The binder covers a largely helical surface of an IS116/IS110/IS902 transposase from Alphaproteobacteria, where aromatic and aliphatic side chains lie among charged ones. The starting design is a 65-residue minibinder.

Target sequence: MQILTFGAPTAANIGTIFAAIELSQKTWLITVHSPDQGRMSRYKLEGGDHAGLLALIAKIRVRAAQKLGSEPRVASCYEAGYDGFWLHRLLVAAGIDNLVFDPASIAVEQRARRAKTDRIDGELLLRTLMAHLRGEPRVVRIVRVPTVEQEDARRISRERDRLVTEQTAHTNRIKALLRLSGLQVGNPRRRNWLTWLEQQRDWQDQPLPPHVMAEVKREHARLMLVREQLAALEQSQDTTQASAVPARMATRREQLQRLKGVGPAFATTLAGELFYKEFRNRREVASYCGLTPSPWKSGGIDREQGISKAGNPHVRQKAIELTWLWILHQPDSALSRWFRARTLNAGKRARRIAIVALARKLIVALWRYLETGLVPEDALMKA

Starting binder sequence: MTREEEEDKLDELLFEFILHHAENGGNGEKTKKMLEKILKLFEKFSEDYSEGFKEFIEELRKEYN

Predicted starting complex, target first:
């Protein structure tokens, strides 16, 4: 009879302090397993207290070194989230072997997640860290932390998305306010628009109500500021002051916009969040977008890349959204014909599968277009 | 309806609209009714969609009004 040994310690893990960090805006919870103790310890810090975190870890390290007679290593983890990667970089600079976990890759029963919070508790994170460092396969996916420059380059597309949303909102509010007086509004961004506005009358040939007029003027001022900021953002991409933005991103943004149906927002997003990267093959592209067909690949089959099972959620979402624009604006492209044929007489589930499959094929076709100049089969360019 | 069911409904409406648009020989009233349903349902989820997709939906509104 052979007894299975799970997670036998390696030389790297003997005498190691393990820390799982739960991050929230108000509170940081740290769950620690130290080799000088027989049980987990839990600590609470105020959210953002990175100095306190380092001091806590240093104190635990000193205490353990005194008991063990040698200086222990420190390994830590936290889930990827909305706070970026600055804490990871801080921990690494302090000599802590920190790993950022893809939360979607942690094996958690679906029922337990729905019955509790959406967050993974510190004990589970800690056990996951220890299992991973023992060499257990398919326990968790480690996020590849981008450089500061790569992370910063993503800000341009996200800010542009926000500013365009604000521009649309201000325009729509102006139109709505003027409809109260029966006016159809032209382009409120035109030169001399405020002069035109001052001359307008309502459906009864009366002056516009003073509070409506004042609100329209304030909305117009906000619209003009947003347009100024959009122009400055786009100019910074084109000048030496935009030198932190890789030339690769700018070139690929322009190339994508040449395709019919691909507007500035999608082109900026795809160039800044996906196609700034070098990919070796179509599988890497699809895997980064989380558009692979196999759900069990999240178990670490492709460990070399360290790519999350879910991929980049922002890119995945936008790739799926782009399929609707593509089908409408490129109806005669080979991909659109494939989609219609695949979904002919198809049920609801088959249609959903086909949309995800189209997103994968489209992203791969766009990648080839950017690498080779080959336009996707039967797709049209803008004039 | 659950959130997932509403998203599925939007996907089905977009599918039927695009298919009908590709094959439309003159039923403008059916197309407008489909678009009205899409717009109503989209407004419930507009925060969850990218700016590019919001621009796409606005394009549809303009083309069929």
């Amino acid at each position: 009879m052979q007894i299975l040994t799970f997670g036998a310690p390696t030389a790297a893990n003997i005498g190691t302090i393990f820390a799982a960090i739960e991050l929230s805006q108000k509170t940081w919870l740290i769950t620690v397993h130290s080799p000088d103790q027989g049980r987990m310890s839990r600590y609470k810090l105020e959210g953002g207290d990175h100095a306190g975190l380092l001091a806590l870890i240093a104190k635990i390290r000193v205490r353990a070194a005194q008991k063990l007679g040698s200086e222990p290593r420190v390994a830590s983890c936290y889930e990827a989230g909305y706070d970026g990667f600055w804490l990871h970089r801080l921990l690494v600079a302090a000599g802590i072997d920190n790993l950022v976990f893809d939360p979607a890759s942690i094996a958690v029963e679906q029922r337990a997640r729905r019955a509790k919070t959406d967050r993974i508790d510190g004990e589970l994170l800690l056990r996951t860290l220890m299992a991973h460092l023992r060499g257990e396969p398919r326990v968790v996916r480690i996020v590849r932390v981008p450089t500061v420059e790569q992370e910063d380059a993503r800000r341009i597309s996200r800010e542009r998305d926000r500013l365009v949303t604000e521009q649309t909102a201000h325009t729509n509010r102006i139109k709505a306010l003027l409809r109260l007086s029966g006016l159809q509004v032209g382009n409120p961004r035109r030169r001399n628009w405020l002069t035109w506005l001052e001359q307008q009358r309502d459906w009864q040939d009366q002056p516009l109500p003073p509070h409506v007029m004042a609100e329209v003027k304030r909305e117009h001022a906000r619209l003009m500021l947003v347009r100024e900021q959009l122009a400055a953002l786009e100019q910074s991409q084109d000048t030496t002051q935009a030198s932190a933005v890789p030339a690769r991103m700018a070139t690929r943004r322009e190339q994508l916009q040449r395709l019919k149906g691909v507007g500035p927002a999608f082109a900026t997003t795809l160039a800044g969040e996906l196609f700034y990267k070098e990919f070796r093959n179509r599988r890497e592209v699809a895997s980064y977008c989380g558009l692979t067909p196999s759900p069990w690949k999240s178990g670490g089959i492709d460990r070399e890349q360290g790519i999350s099972k879910a991929g980049n959620p922002h890119v995945r979402q936008k790739a799926i959204e782009l399929t609707w624009l593509w089908i409408l604006h490129q109806p005669d492209s080979a991909l659109s014909r494939w989609f219609r044929a695949r979904t002919l007489n198809a049920g609801k589930r088959a249609r959903r599968i086909a949309i995800v499959a189209l997103a994968r094929k489209l992203i791969v076709a766009l990648w080839r277009y950017l690498e080779t100049g080959l336009v996707p089969e039967d797709a049209l360019m803008k004039a | 309806m659950t959130r997932e069911e509403e998203e599925d409904k939007l996907d089905e409406l977009l599918f039927e609209f695009i298919l009908h648009h590709a094959e439309n020989g003159g039923n403008g009233e059916k197309t407008k009714k489909m678009l009205e349903k899409i717009l109503k349902l989209f407004e419930k989820f507009s925060e969850d969609y990218s700016e590019g997709f919001k621009e796409f939906i606005e394009e549809l509104r303009k083309e069929y009004n």

Every structure and binding effect here is computed, not measured. Each design makes replacements in the incumbent, the best binder so far, and is compared with it.

## Design 1

Are tyrosine in place of Asp8, methionine in place of Ile18 and phenylalanine in place of Tyr49 together deleterious to binding?

Result: Yes, they are predicted to be, and the incumbent stays. The variant cannot be placed reliably on the target. Tyrosine cannot keep Asp8's salt bridge to target Arg352, while methionine alters a side chain that rests on target Trp324 and Ile327. Either might matter, as might the change beside target Glu321 at binder position 49.

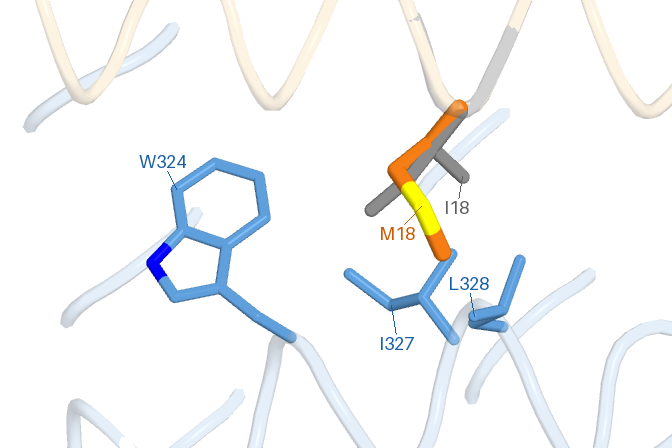
Methionine in place of Ile18, overlaid on the earlier pose near Trp324, Ile327 and Leu328, with the old side chain gray, the new one orange and target residues blue. Each close-up shows one of several predicted models, with close polar atoms joined by dashes; a bond that most other predictions lack is treated as absent in the text.

## Design 2

How is binding affected by phenylalanine in place of Asp11, tyrosine in place of Phe15 and phenylalanine in place of Tyr49?

Result: Positively, the prediction says, and all three are carried forward. In the binder's first helix, Asp11 meets only target Trp324, whereas Phe11 also reaches Ile320 and Arg352. Tyr15 keeps the old ring's contacts with target Trp324, Phe339, Thr343 and Arg351 and adds hydrogen bonds to Thr343. Phe49 merely grazes target Glu321, and binder Glu51 gains a salt bridge to target Arg160. Wider packing and a well-placed hydroxyl plausibly help, though neither is tested alone.

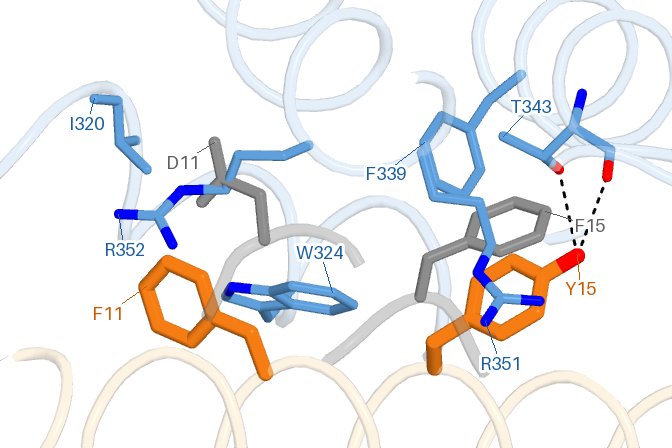
Tyrosine in place of Phe15 and phenylalanine in place of Asp11, with target Ile320, Trp324, Phe339, Thr343, Arg351 and Arg352.

## Design 3

With tyrosine in place of Glu12 and leucine in place of Glu47, is binding tightened or loosened?

Result: Loosened, by the look of the prediction, so neither is kept. In the incumbent, Glu12 lies against target Lys348 and pairs with Arg351, while Glu47, in the second helix, touches target Thr168. Removing two acids near a surface rich in basic residues may be costly, but the variant has no trustworthy pose to explain the loss.

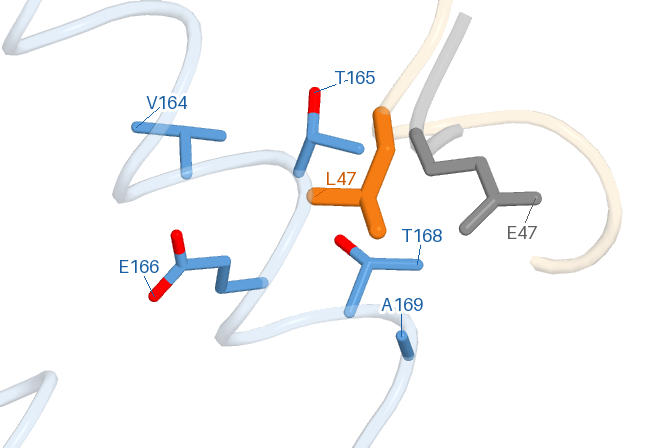
Leucine in place of Glu47, overlaid on the earlier pose near target Val164, Thr165 and Thr168.

## Design 4

Compare the incumbent with a variant carrying isoleucine in place of Ala22: which binds more tightly?

Result: The variant is predicted to, and it takes over. Ala22, late in the first helix, makes no lasting contact, but isoleucine reaches Pro331 in a target loop. Binder Leu19 also settles against target Arg340, and binder Glu55 hydrogen-bonds to the backbone of target Ala265. The larger nonpolar side chain probably extends the packed surface.

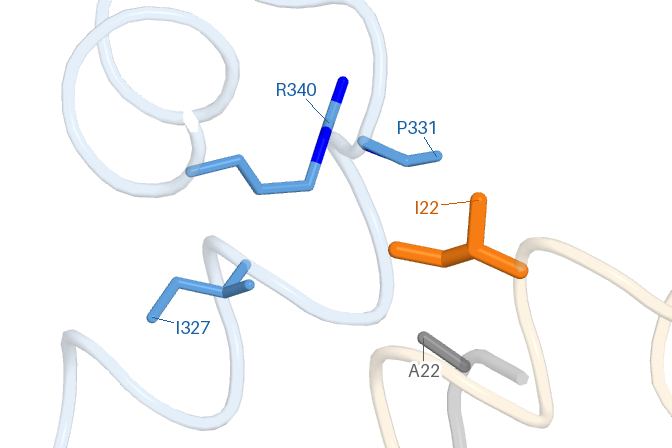
Isoleucine in place of Ala22, with target Ile327, Pro331 and Arg340.

## Design 5

How do methionine in place of Leu14, glutamate in place of Leu19 and tyrosine in place of Glu59 change affinity?

Result: They probably lower it, according to the model, and are dropped. Met14 still meets target Trp324, but Glu19 loses leucine's contact with target Arg340 despite its complementary charge. Tyr59 trades a hydrogen bond to target His329 for packing against His329 and Leu328. Binder Ile18 and Ile22 also lose touch with target Leu328 and Pro331 respectively, suggesting a less snug first helix.

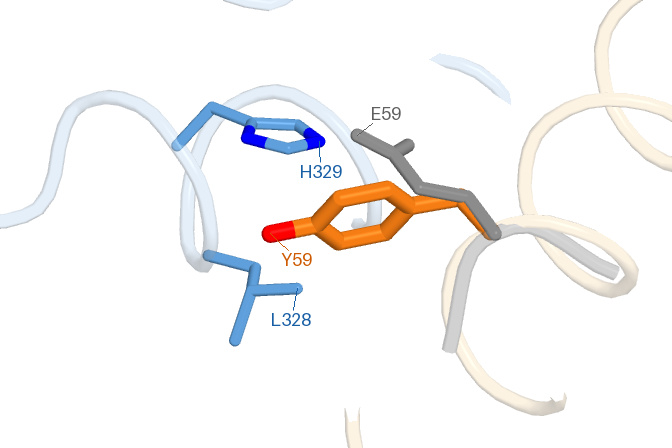
Tyrosine in place of Glu59, with target Leu328 and His329.

## Design 6

Are asparagine in place of Ser50, valine in place of Glu55 and tryptophan in place of Phe56 deleterious to binding?

Result: Yes, severely so in the prediction, and the incumbent stands. Ser50, in the loop before the third helix, touches target Lys318 and hydrogen-bonds to Glu321 through both backbone and side chain; Asn50 holds none of this. Val55 exchanges the hydrogen bond to target Ala265 for contact with Phe266, and Trp56 keeps target Trp324 and Leu325 but loses Leu328. The binder shifts, breaking its Glu51 salt bridge to target Arg160. Lost polar anchors are a plausible cause.

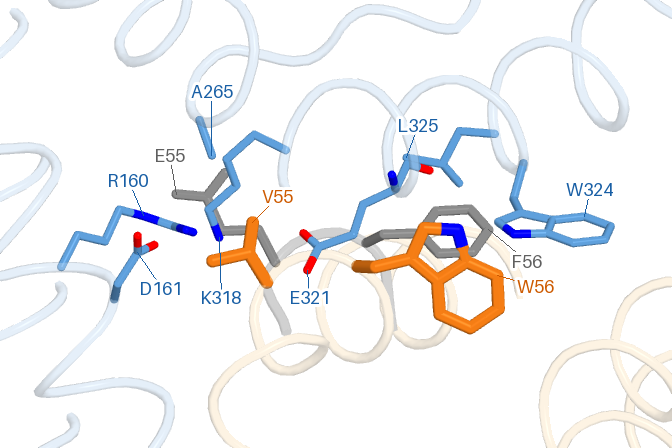
Tryptophan in place of Phe56 and valine in place of Glu55, with the old binder overlaid on the new pose near target Ala265, Trp324 and Leu325.

## Design 7

How is binding affected by valine in place of Leu14 and aspartate in place of Glu47?

Result: Very negatively, as computed, and both are discarded. No dependable pose emerges. In the incumbent, Leu14 leans on target Trp324 and Glu47 now forms a salt bridge with target Arg189. Both replacements shorten the side chain and may leave it out of reach; valine also suits helices less well.

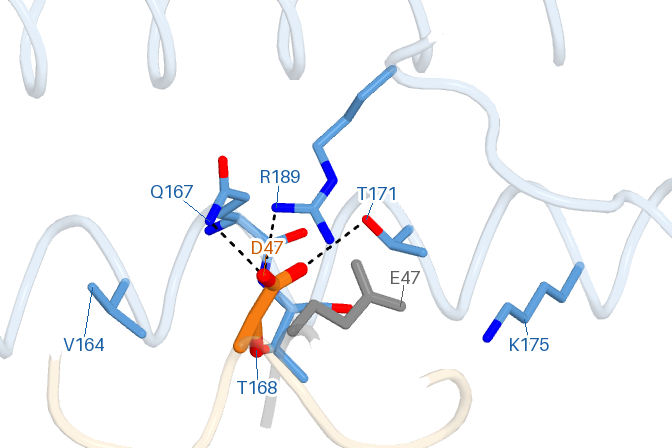
Aspartate in place of Glu47, with target Gln167, Thr168 and Arg189.

## Design 8

With methionine in place of Leu19, is binding tightened or loosened?

Result: Tightened, the model suggests, making this the incumbent. Leucine touches only target Arg340, while the longer, flexible methionine also reaches Phe339. Binder Glu7 gains a salt bridge to target Arg352, although binder Tyr15 loses its hydrogen bond to the backbone of target Thr343. Taken with design 5, this suggests that position 19 benefits from nonpolar reach.

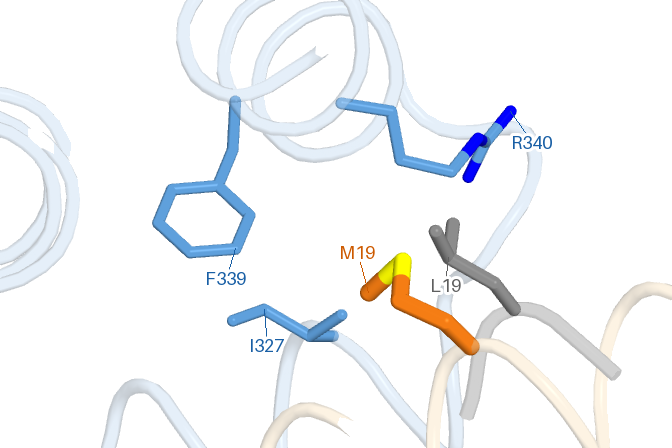
Methionine in place of Leu19, with target Ile327, Phe339 and Arg340.

## Design 9

Compare the incumbent with a variant carrying glutamine in place of Glu12: which binds more tightly?

Result: Neither; they look equivalent in the prediction, so Glu12 stays. Glutamine still lies against target Lys348 and offers Arg351 a hydrogen bond instead of a salt bridge. Charge at this position appears dispensable when a similar polar side chain takes its place.

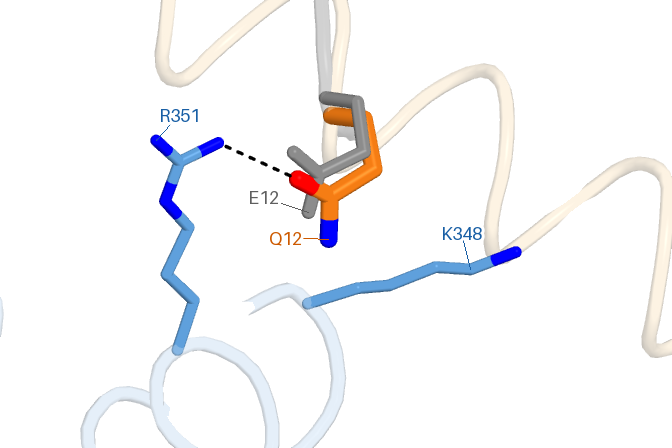
Glutamine in place of Glu12, with target Lys348 and Arg351.

## Design 10

How do tyrosine in place of Ser46 and tryptophan in place of Phe56 change affinity?

Result: They probably raise it, by the computed comparison, and both are kept. Neither residue at position 46 steadily touches the target. Trp56 retains target Leu325 and Leu328 but loses Trp324, as does binder Phe53, and the Glu7 salt bridge disappears. The gains lie elsewhere: binder Phe11 reaches target Arg351 and Ile355, and binder Ile22 reaches target Ile327. Any benefit may thus be indirect, but tryptophan alone seems unlikely to explain design 6.

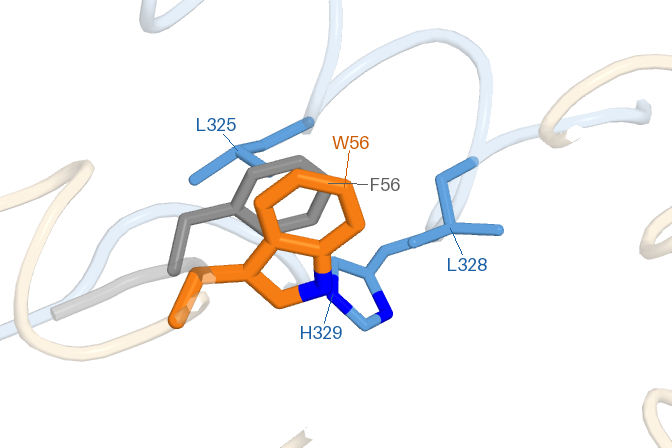
Tryptophan in place of Phe56, with the old binder overlaid on the new pose near target Leu325, Leu328 and His329.

## Design 11

Are prolines in place of Glu51 and Gly52 deleterious to binding?

Result: No, they are predicted to be neutral, and the incumbent remains. Pro51 leaves target Arg160 for Asp161 and Val164, while Pro52 rests on target Ala265 and Phe266, which glycine only brushes. Proline is often tolerated at the start of a helix, as here. Glu51's proximity to the like-charged target Glu234 ends, but binder Glu55 now approaches it, perhaps offsetting any gain.

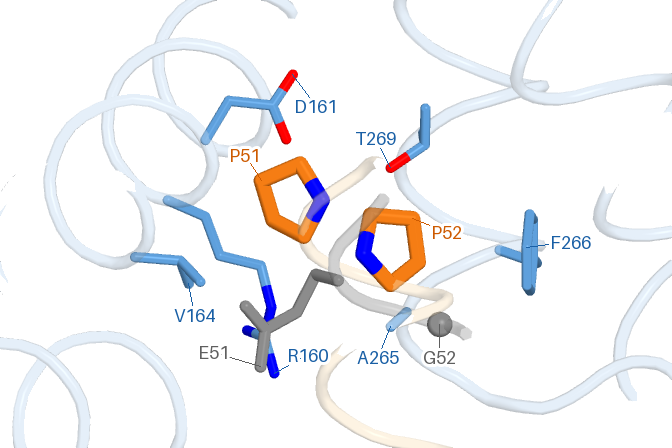
Prolines in place of Glu51 and Gly52, with target Arg160, Asp161, Val164, Ala265 and Phe266.

## Design 12

How is binding affected by arginine in place of Phe49?

Result: Negatively, in the prediction, so Phe49 stays. This loop phenylalanine only skims target Gln317 and Glu321, whereas arginine forms a salt bridge with Glu321. Binder Phe53 and Trp56 also regain target Trp324, and Trp56 hydrogen-bonds to target His329. These gains do not explain the outcome; the ring may help support the binder's own fold.

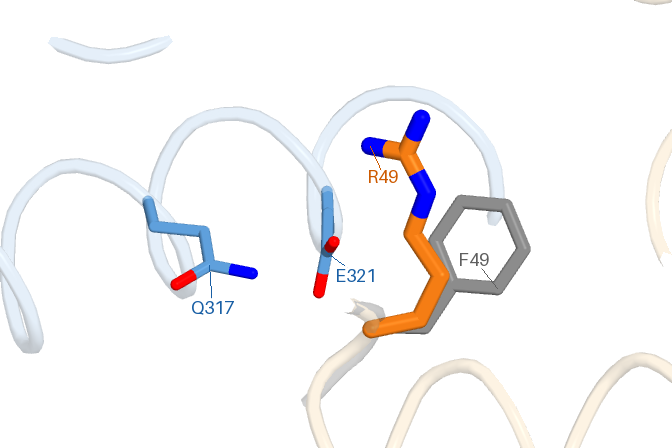
Arginine in place of Phe49, with the old binder overlaid on the new pose near target Gln317 and Glu321.

## Design 13

With aspartate in place of Glu12, arginine in place of His21 and proline in place of Glu51, is binding tightened or loosened?

Result: Tightened, to judge by the model, and all three are adopted. Asp12 forms salt bridges with target Lys348 and Arg352 instead of Arg351, and binder Asp8 adds a backbone hydrogen bond to Arg352. Arg21 rests on target Leu328, as histidine does. Pro51 keeps contact with target Arg160 while removing an acid near Glu234. Better charge matching may contribute, but the credit cannot be divided.

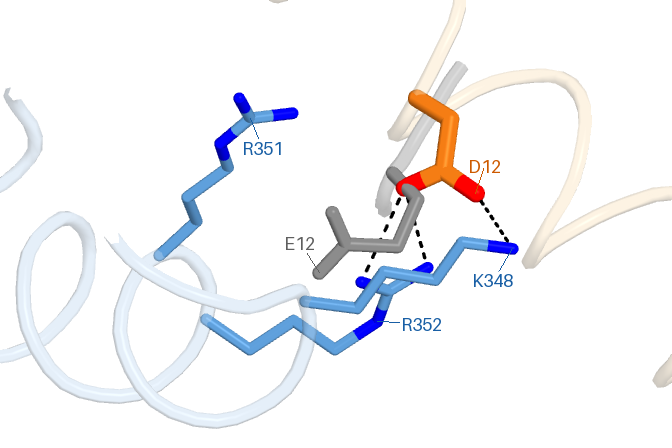
Aspartate in place of Glu12, with target Lys348, Arg351 and Arg352.

## What the target wants

Design 13 is the best overall, with predicted binding far stronger than that of the starting design.

Its sequence: MTREEEEDKLFDLLYEFIMHRIENGGNGEKTKKMLEKILKLFEKFYEDFSPGFKEWIEELRKEYN

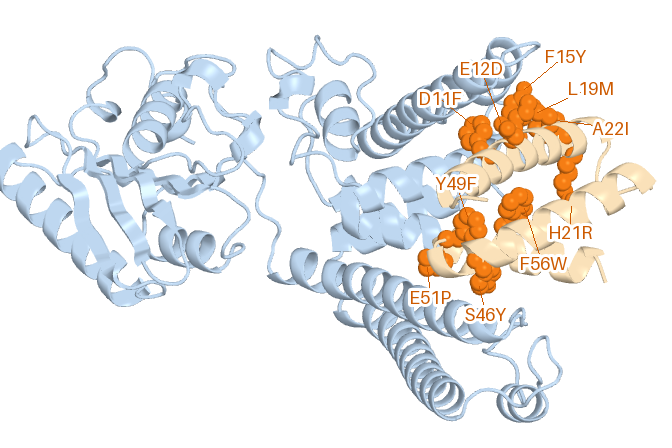
The whole final complex, with the target pale blue, the binder pale orange and side chains that differ from the start as orange spheres.

The predictions favor broad nonpolar coverage around target Trp324, Leu325, Ile327 and Leu328, supplied by binder Phe11, Leu14, Tyr15, Ile18, Phe53 and Trp56, with Tyr15 also hydrogen-bonding to target Thr343. The clearest individual gains come from extending that coverage: isoleucine at binder position 22 toward target Pro331, and methionine at 19 toward target Phe339.

Around this patch, the favored binder carries acids at 8, 12 and 16 facing target Lys348, Arg351 and Arg352, although glutamine matches glutamate at 12. Binder Glu47 pairs with target Arg189, and the small, polar Ser50 anchors to target Glu321.

The predictions argue against arginine at binder position 49, despite its salt bridge. More tentatively, since these replacements come in groups, they discourage tyrosine at 8 or 12, shortening Leu14, an acid at 19, and giving up Glu47 or Ser50.